The target was a DUF771 domain-containing protein from Mammaliicoccus sciuri: MSQTIQATINIPPDYVLIKKVEHKQLVERQAIAMTMKEVCEEFQRDRTWVKKNVMDKPYFRRKIEKFSQFPEGKNGQYRFHRRKMLKFMDEYYEEIIERSEEN

The starting binder was an antibody Fv with heavy and light variable domains: VH: EVQLVQSGAEVKKPGASVKVSCKASGYNFTYSYLHWVRQAPGQGLEWIGYIYPSNGETTYRRKFQGRVTMTADTSTSTVYMELSSLRSEDTAVYYCARAYHRSAPLEYWGQGTLVTVSS VL: DVQVTQSPSSLSASVGDRVTITCRSSQSVISEIGDNNLSWYLHKPGKAPQLLIYEGAFRESGVPDRFSGSGSGTDFTLTISSLQPEDFATYYCQQSLYLPQTFGQGTKVEIK

The site was largely helical and had two differently charged sides. The heavy chain faced an acidic stretch of the target, comprising Glu91, Glu94, Glu95, Glu98, Glu101 and Glu102. The light chain faced the target's basic Arg62, Lys63, Lys66, Arg83, Lys84 and Lys87, along with its aromatic Tyr59, Phe67 and Phe88. Target Tyr92 lay within reach of both chains.

Binder residues are marked heavy or light, and all others belong to the target. Numbering runs sequentially along each chain, without an antibody scheme. Each mutant was compared with the parent sequence, meaning the best design up to that point. All structures and effects on binding were a prediction model's guesses, presumably reasonable but never measured.

According to the structural model, heavy Asn28 to Asp together with light Asp35 to Trp greatly decreased binding. Heavy Asn28 had made no lasting contact, whereas light Asp35 had formed salt bridges with Lys63 and Lys66. The mutant could not be placed reliably on the target. A bulky indole may have fitted poorly beside those lysines, though the two substitutions were not separated.

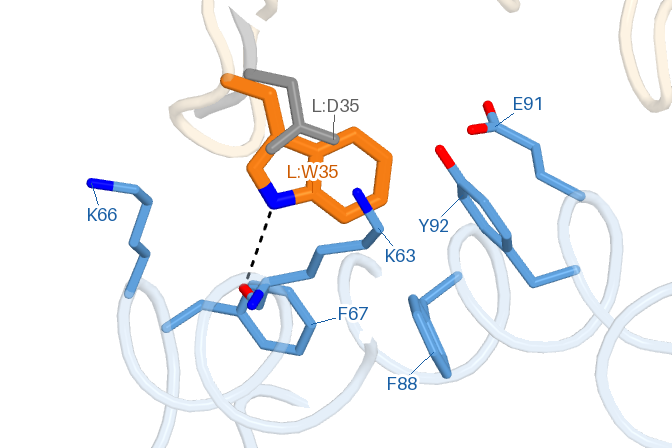
Light Asp35 to Trp, with the old side chain gray, the new one orange, and target residues including Lys63, Lys66 and Tyr92 blue. Only one of the repeated predictions is pictured each time, with dashes for its possible hydrogen bonds; the description keeps to bonds found in a majority of the models.

Judged against the parent sequence, light Ile33 to Asp conferred sharply diminished predicted binding. The isoleucine had nestled against Phe67, Phe88, Lys84 and Lys87, and without it no dependable binding arrangement emerged. Although the lysines might seem to invite an acid, their hydrocarbon stems and the two rings probably formed a greasy patch where burying a carboxylate was costly.

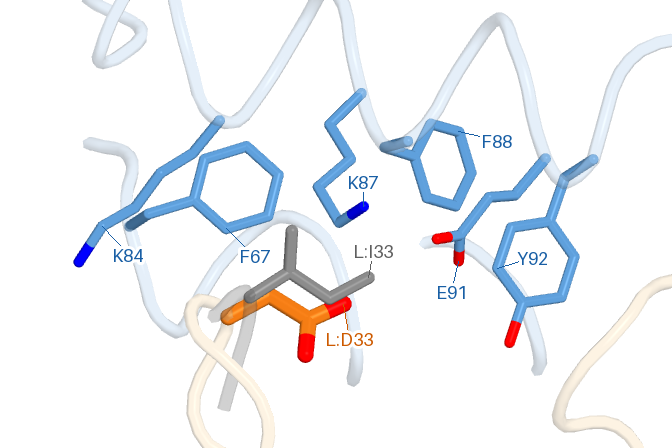
Light Ile33 to Asp, overlaid on the parent's pose beside target Phe67, Lys84, Lys87 and Phe88.

The binder was next modified by light Glu55 to Asp, and its predicted affinity held about steady. Glutamate had paired with both Arg62 and Lys63, while the shorter aspartate reached only Lys63. Light Asp35 also lost its salt bridge to Lys66. Those two ion pairs apparently contributed little, and the parent sequence was retained.

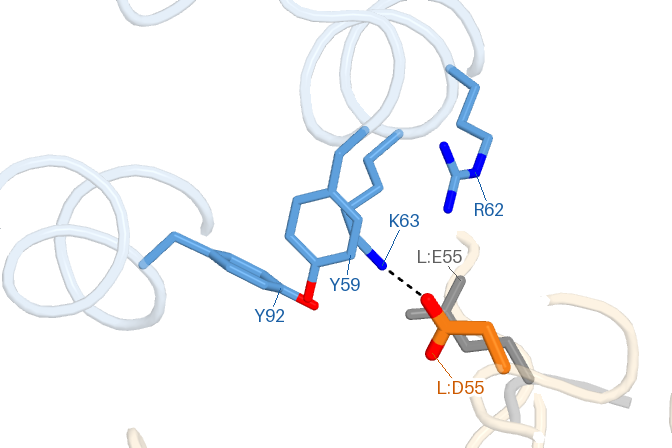
Light Glu55 to Asp, shown with target Tyr59, Arg62 and Lys63.

The binder bearing heavy His101 to Arg was predicted to stick to the target better than the parent sequence. Histidine had rested against Glu91 and Tyr92 and hydrogen-bonded to the latter. Arginine kept the Tyr92 contacts and lay along Glu95, forming a salt bridge with it. Elsewhere, heavy Tyr31 gained contact with Ile97, and heavy Tyr100 with Arg99 and Glu102. A long cation seemed to suit the acidic helix enough to offset its closeness to Lys63. This substitution was carried forward.

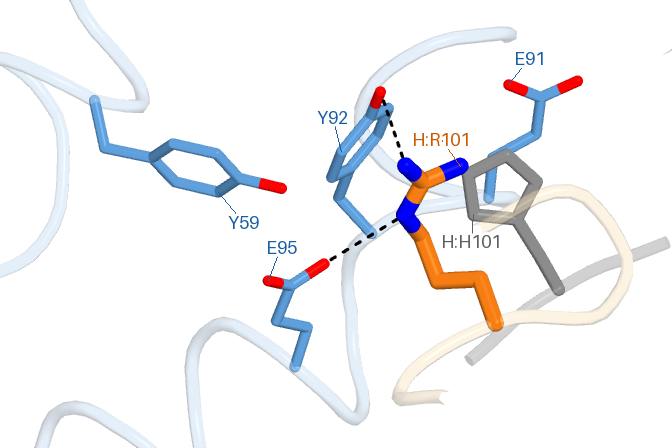
Heavy His101 to Arg, shown with target Glu91, Tyr92 and Glu95.

In the model, heavy Arg101 to Asn decreased binding. Asparagine offered a hydrogen bond to the Glu91 backbone in place of arginine's interactions with Tyr92 and Glu95, and heavy Asn28, Tyr31 and Tyr100 also lost contacts. The amide probably lacked the reach and charge to secure the loop.

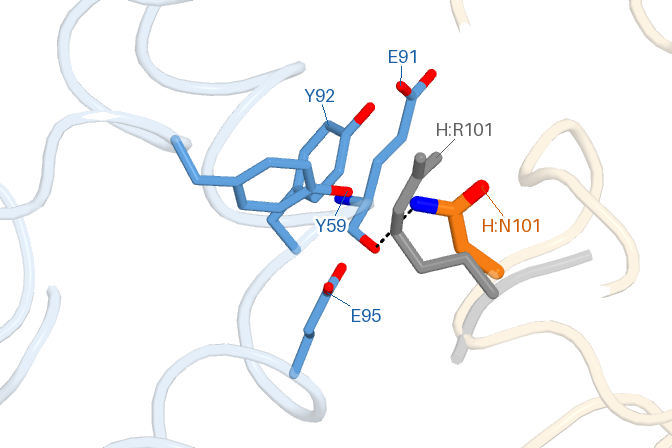
Heavy Arg101 to Asn, shown with target Glu91, Tyr92 and Glu95.

Relative to the parent sequence, heavy Arg101 to Phe conferred much weaker computed binding. The model found no trustworthy placement for this mutant. A phenyl ring could supply neither the salt bridge to Glu95 nor the hydrogen bond to Tyr92, and its nonpolar bulk was presumably unwelcome among the glutamates.

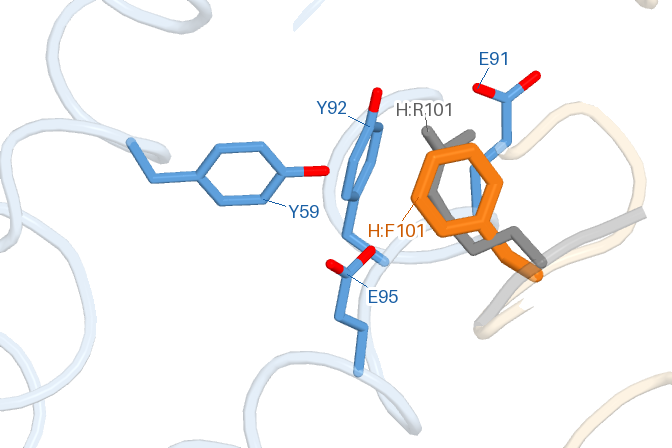
Heavy Arg101 to Phe, overlaid on the parent's pose beside target Glu91, Tyr92 and Glu95.

When the binder was modified by heavy Tyr27 to His and heavy Arg98 to Asn, its predicted affinity fell steeply. Heavy position 27 only grazed Glu98 with either ring, but heavy Arg98 had formed a salt bridge with that glutamate, and asparagine made no lasting contact. Heavy Tyr100 also let go of Arg99 and Glu102, and light Glu32 lost its salt bridge to Lys87. New contacts with Glu91 and Glu94 did not compensate. Removing the arginine was the likelier cause, although it was not tested alone.

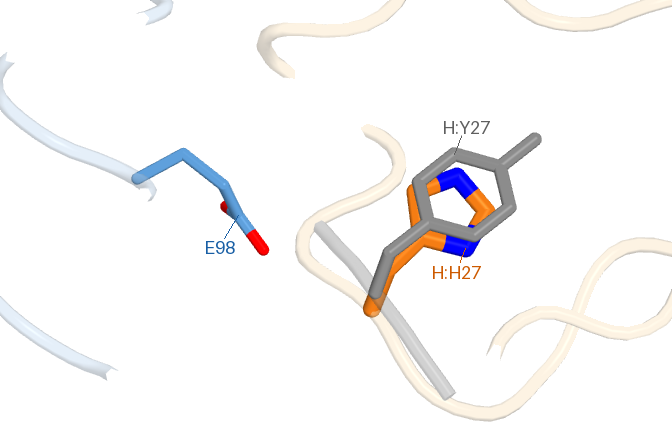
Heavy Tyr27 to His, shown with target Glu98.

The mutant bearing heavy Asn28 to Ser and heavy Arg101 to Asn was expected to stick less well than the parent sequence. Serine lost the backbone hydrogen bond that heavy Asn28 had made to Glu98, and heavy Asn101 again reached only the Glu91 backbone. The second substitution had caused a similar decline alone, so the serine probably added little harm.

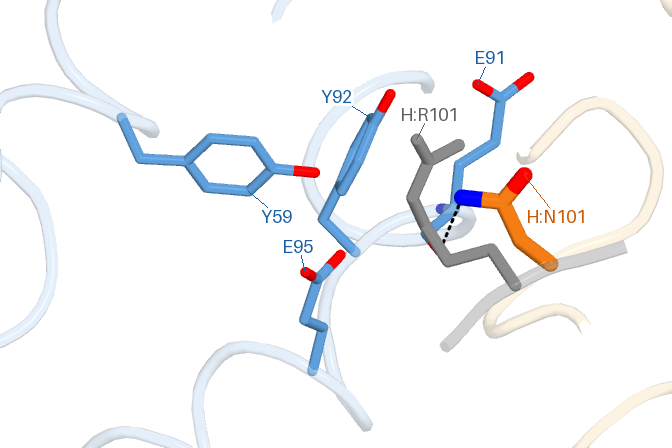
Heavy Arg101 to Asn in the double mutant, shown with target Glu91, Tyr92 and Glu95.

According to the structural model, heavy Tyr52 to Lys combined with heavy Tyr100 to Arg increased binding. Heavy Tyr52 had scarcely reached Glu94, whereas lysine formed a salt bridge with it. Heavy Tyr100 had lain against Glu95, Glu98 and Arg99 and hydrogen-bonded to Glu102. Arginine still lay against Glu95 and Arg99, despite the latter's like charge, and formed salt bridges with Glu98 and Glu102. Heavy Tyr31 shifted from Glu94 to Glu98, and heavy Asn28 lost its hydrogen bond. Better charge matching plausibly explained the gain, though neither substitution could be credited alone. Both entered the parent sequence.

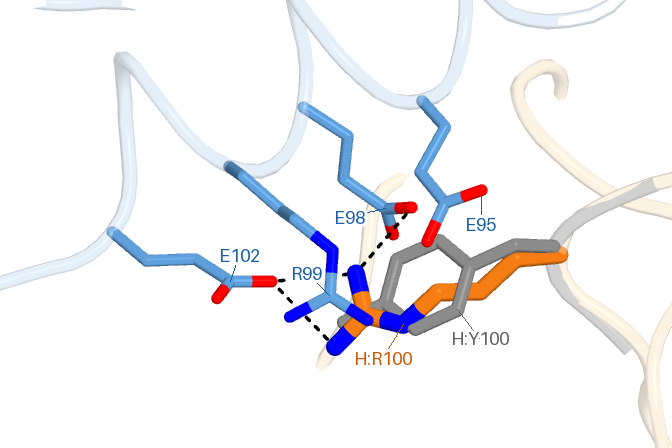
Heavy Tyr100 to Arg, shown with target Glu95, Glu98, Arg99 and Glu102.

Judged against that parent sequence, heavy Ser32 to Gly with light Asp35 to Val conferred improved predicted binding. The serine had made no persistent contact, but glycine formed a backbone hydrogen bond to Glu94, perhaps through its greater conformational freedom. Neighbouring heavy Tyr31 gained contact with Glu94 and Glu101, and heavy Arg101 settled against Glu91 and was no longer close to Lys63.

On the light chain, valine stayed against Lys63 but gave up aspartate's salt bridges to Lys63 and Lys66 and its hydrogen bond to Tyr92. Light Gly34 lost its backbone bond to Lys66 too. Such polar contacts may barely have repaid the cost of shedding water, or the glycine may have outweighed their loss. The pair was carried forward.

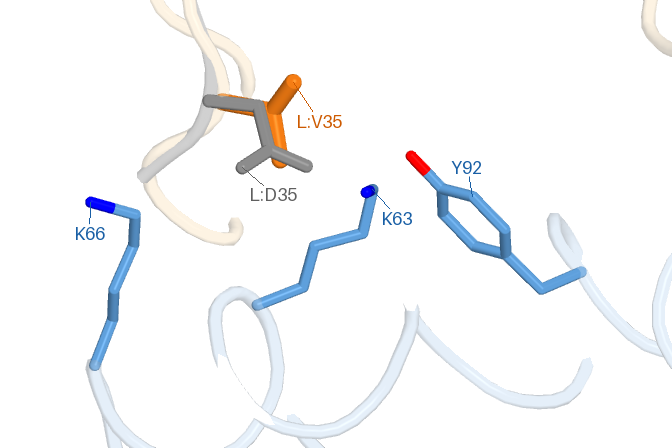
Light Asp35 to Val, shown with target Lys63, Lys66 and Tyr92.

The binder was modified through heavy Arg101 to Trp and light Phe58 to Glu, and its computed affinity dropped sharply. By then the arginine had been pairing with both Glu91 and Glu95 while leaning on Tyr92, and tryptophan merely touched Glu91. Light Glu58 preserved phenylalanine's contact with Arg62 and added a salt bridge, while light Ile33 lost touch with Tyr92. The earlier single substitutions at heavy position 101 suggested that losing arginine did most of the damage.

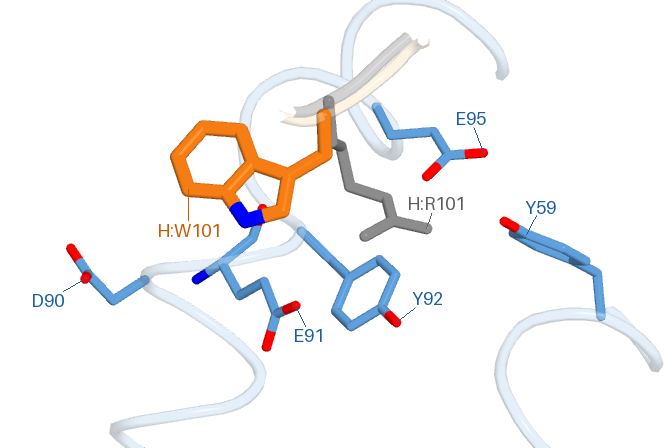
Heavy Arg101 to Trp, shown with target Glu91, Tyr92 and Glu95.

The binder bearing heavy Arg100 to Glu was predicted to stick far worse than the parent sequence. Glutamate gained a salt bridge to Arg99 but forfeited those to Glu98 and Glu102, and it brought negative charge close to Glu95 and Glu98. Heavy Tyr31 also parted from Glu101, and light Tyr54 from Tyr59. The overall acidity of this neighbourhood apparently mattered more than its lone arginine.

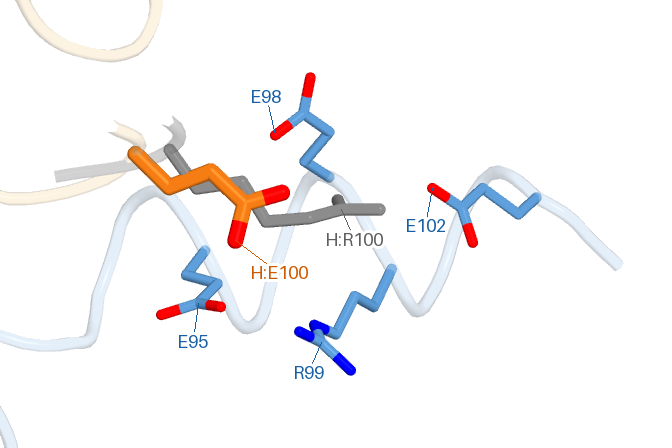
Heavy Arg100 to Glu, shown with target Glu95, Glu98, Arg99 and Glu102.

As modelled, heavy Tyr31 to Gly plus heavy Arg100 to Gln greatly decreased binding. The tyrosine had covered Glu94, Glu98 and Glu101 and hydrogen-bonded to the last. Glycine replaced none of this, and heavy Gly32 lost its bond to Glu94. Glutamine still touched Glu95, but offered only a hydrogen bond to Glu98 in place of arginine's salt bridges. Lost surface and lost charge could both have contributed.

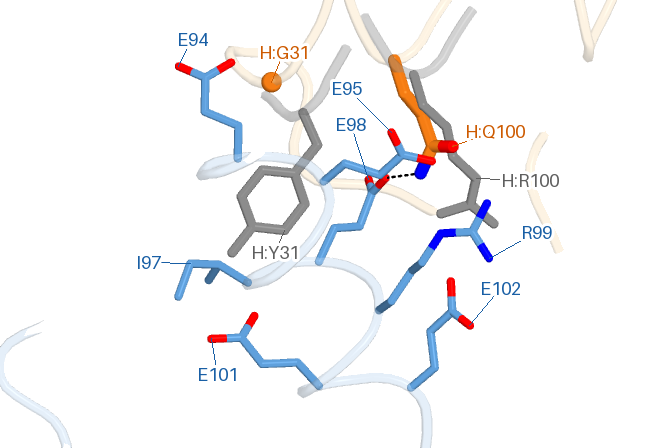
Heavy Tyr31 to Gly and heavy Arg100 to Gln, shown with target Glu94, Glu95, Glu98, Glu101 and Glu102.

Compared with the parent sequence, heavy Arg100 to His with light Ile33 to Met conferred diminished predicted binding. Histidine remained against Glu95 and Arg99 and hydrogen-bonded to Glu98, but made no salt bridges. Methionine kept isoleucine's contacts with Phe67, Lys87 and Phe88 while missing Lys84 and Tyr92. Heavy Ser103 lost its hydrogen bond to Glu91, and light Glu32 its pairing with Arg83. Each replacement seemed to do only part of the old job, and their costs could not be separated.

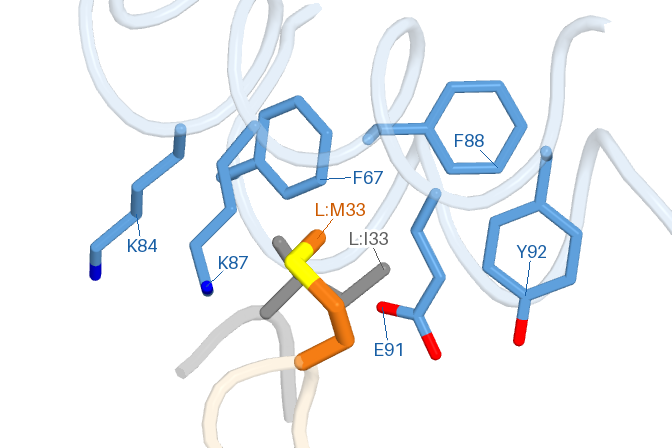
Light Ile33 to Met, shown with target Phe67, Lys84, Lys87, Phe88 and Tyr92.

With light Val35 to Ile and light Phe58 to Tyr, the binder's predicted affinity stayed roughly level. Isoleucine extended valine's contact with Lys63 to include Lys66, and tyrosine lay against Arg62 as phenylalanine had. These conservative substitutions appeared to be tolerated without benefit, and they were not kept.

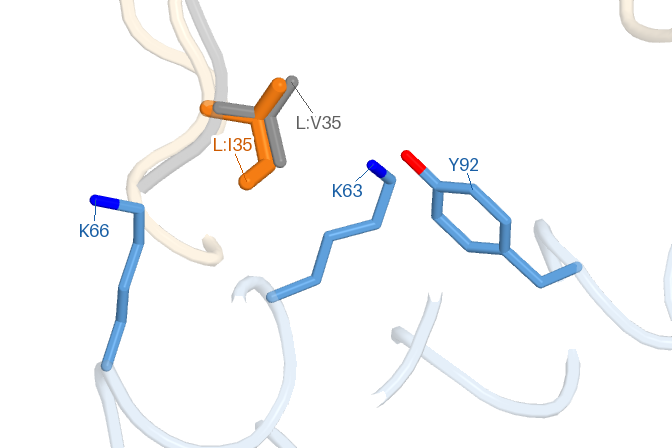
Light Val35 to Ile, shown with target Lys63, Lys66 and Tyr92.

The mutant bearing heavy Tyr31 to Lys and light Glu32 to Gln was expected to stick worse than the parent sequence. Lysine retained only the tyrosine's contact with Glu98 and formed no salt bridge despite the surrounding acids, while heavy Gly32 again lost its bond to Glu94. Glutamine exchanged salt bridges with Arg83 and Lys87 for contact and a hydrogen bond with Lys87. Either substitution could have been responsible, but the contacts suggested that positive charge could not stand in for a broad ring.

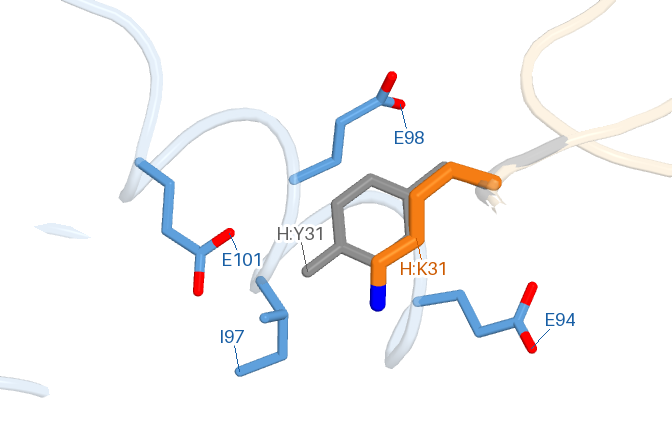
Heavy Tyr31 to Lys, shown with target Glu94, Ile97, Glu98 and Glu101.

The best design overall combined heavy Ser32 to Gly, heavy Tyr52 to Lys, heavy Tyr100 to Arg, heavy His101 to Arg and light Asp35 to Val. Its interface was modelled with confidence, and it was predicted to bind far better than the start.

Its sequence was: VH: EVQLVQSGAEVKKPGASVKVSCKASGYNFTYGYLHWVRQAPGQGLEWIGYIKPSNGETTYRRKFQGRVTMTADTSTSTVYMELSSLRSEDTAVYYCARARRRSAPLEYWGQGTLVTVSS VL: DVQVTQSPSSLSASVGDRVTITCRSSQSVISEIGVNNLSWYLHKPGKAPQLLIYEGAFRESGVPDRFSGSGSGTDFTLTISSLQPEDFATYYCQQSLYLPQTFGQGTKVEIK

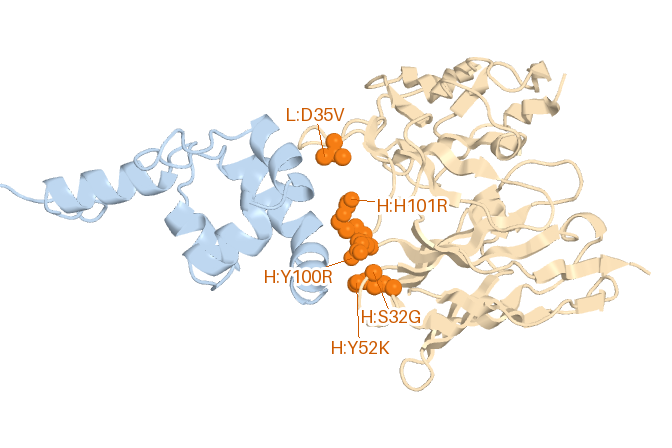
The whole final complex, with the target pale blue, the binder pale orange, and side chains that differ from the start as orange spheres.

The predictions favored long, positive side chains opposite the target's acidic stretch. The clearest cases were heavy Arg101 against Glu91 and Glu95, and heavy Arg100 against Glu98 and Glu102. Evidence from double mutants also supported heavy Arg98 and heavy Lys52, a broad ring at heavy position 31 and glycine at heavy position 32. On the basic side, they favored a hydrophobic residue at light position 33, with isoleucine the best tried, and possibly an acid at light position 32. Light position 35 accepted valine or isoleucine, light 55 either acid, and light 58 phenylalanine or tyrosine. They argued against an acid at heavy 100 or light 33, a short neutral or bulky aromatic side chain at heavy 101, and, less certainly, tryptophan at light 35.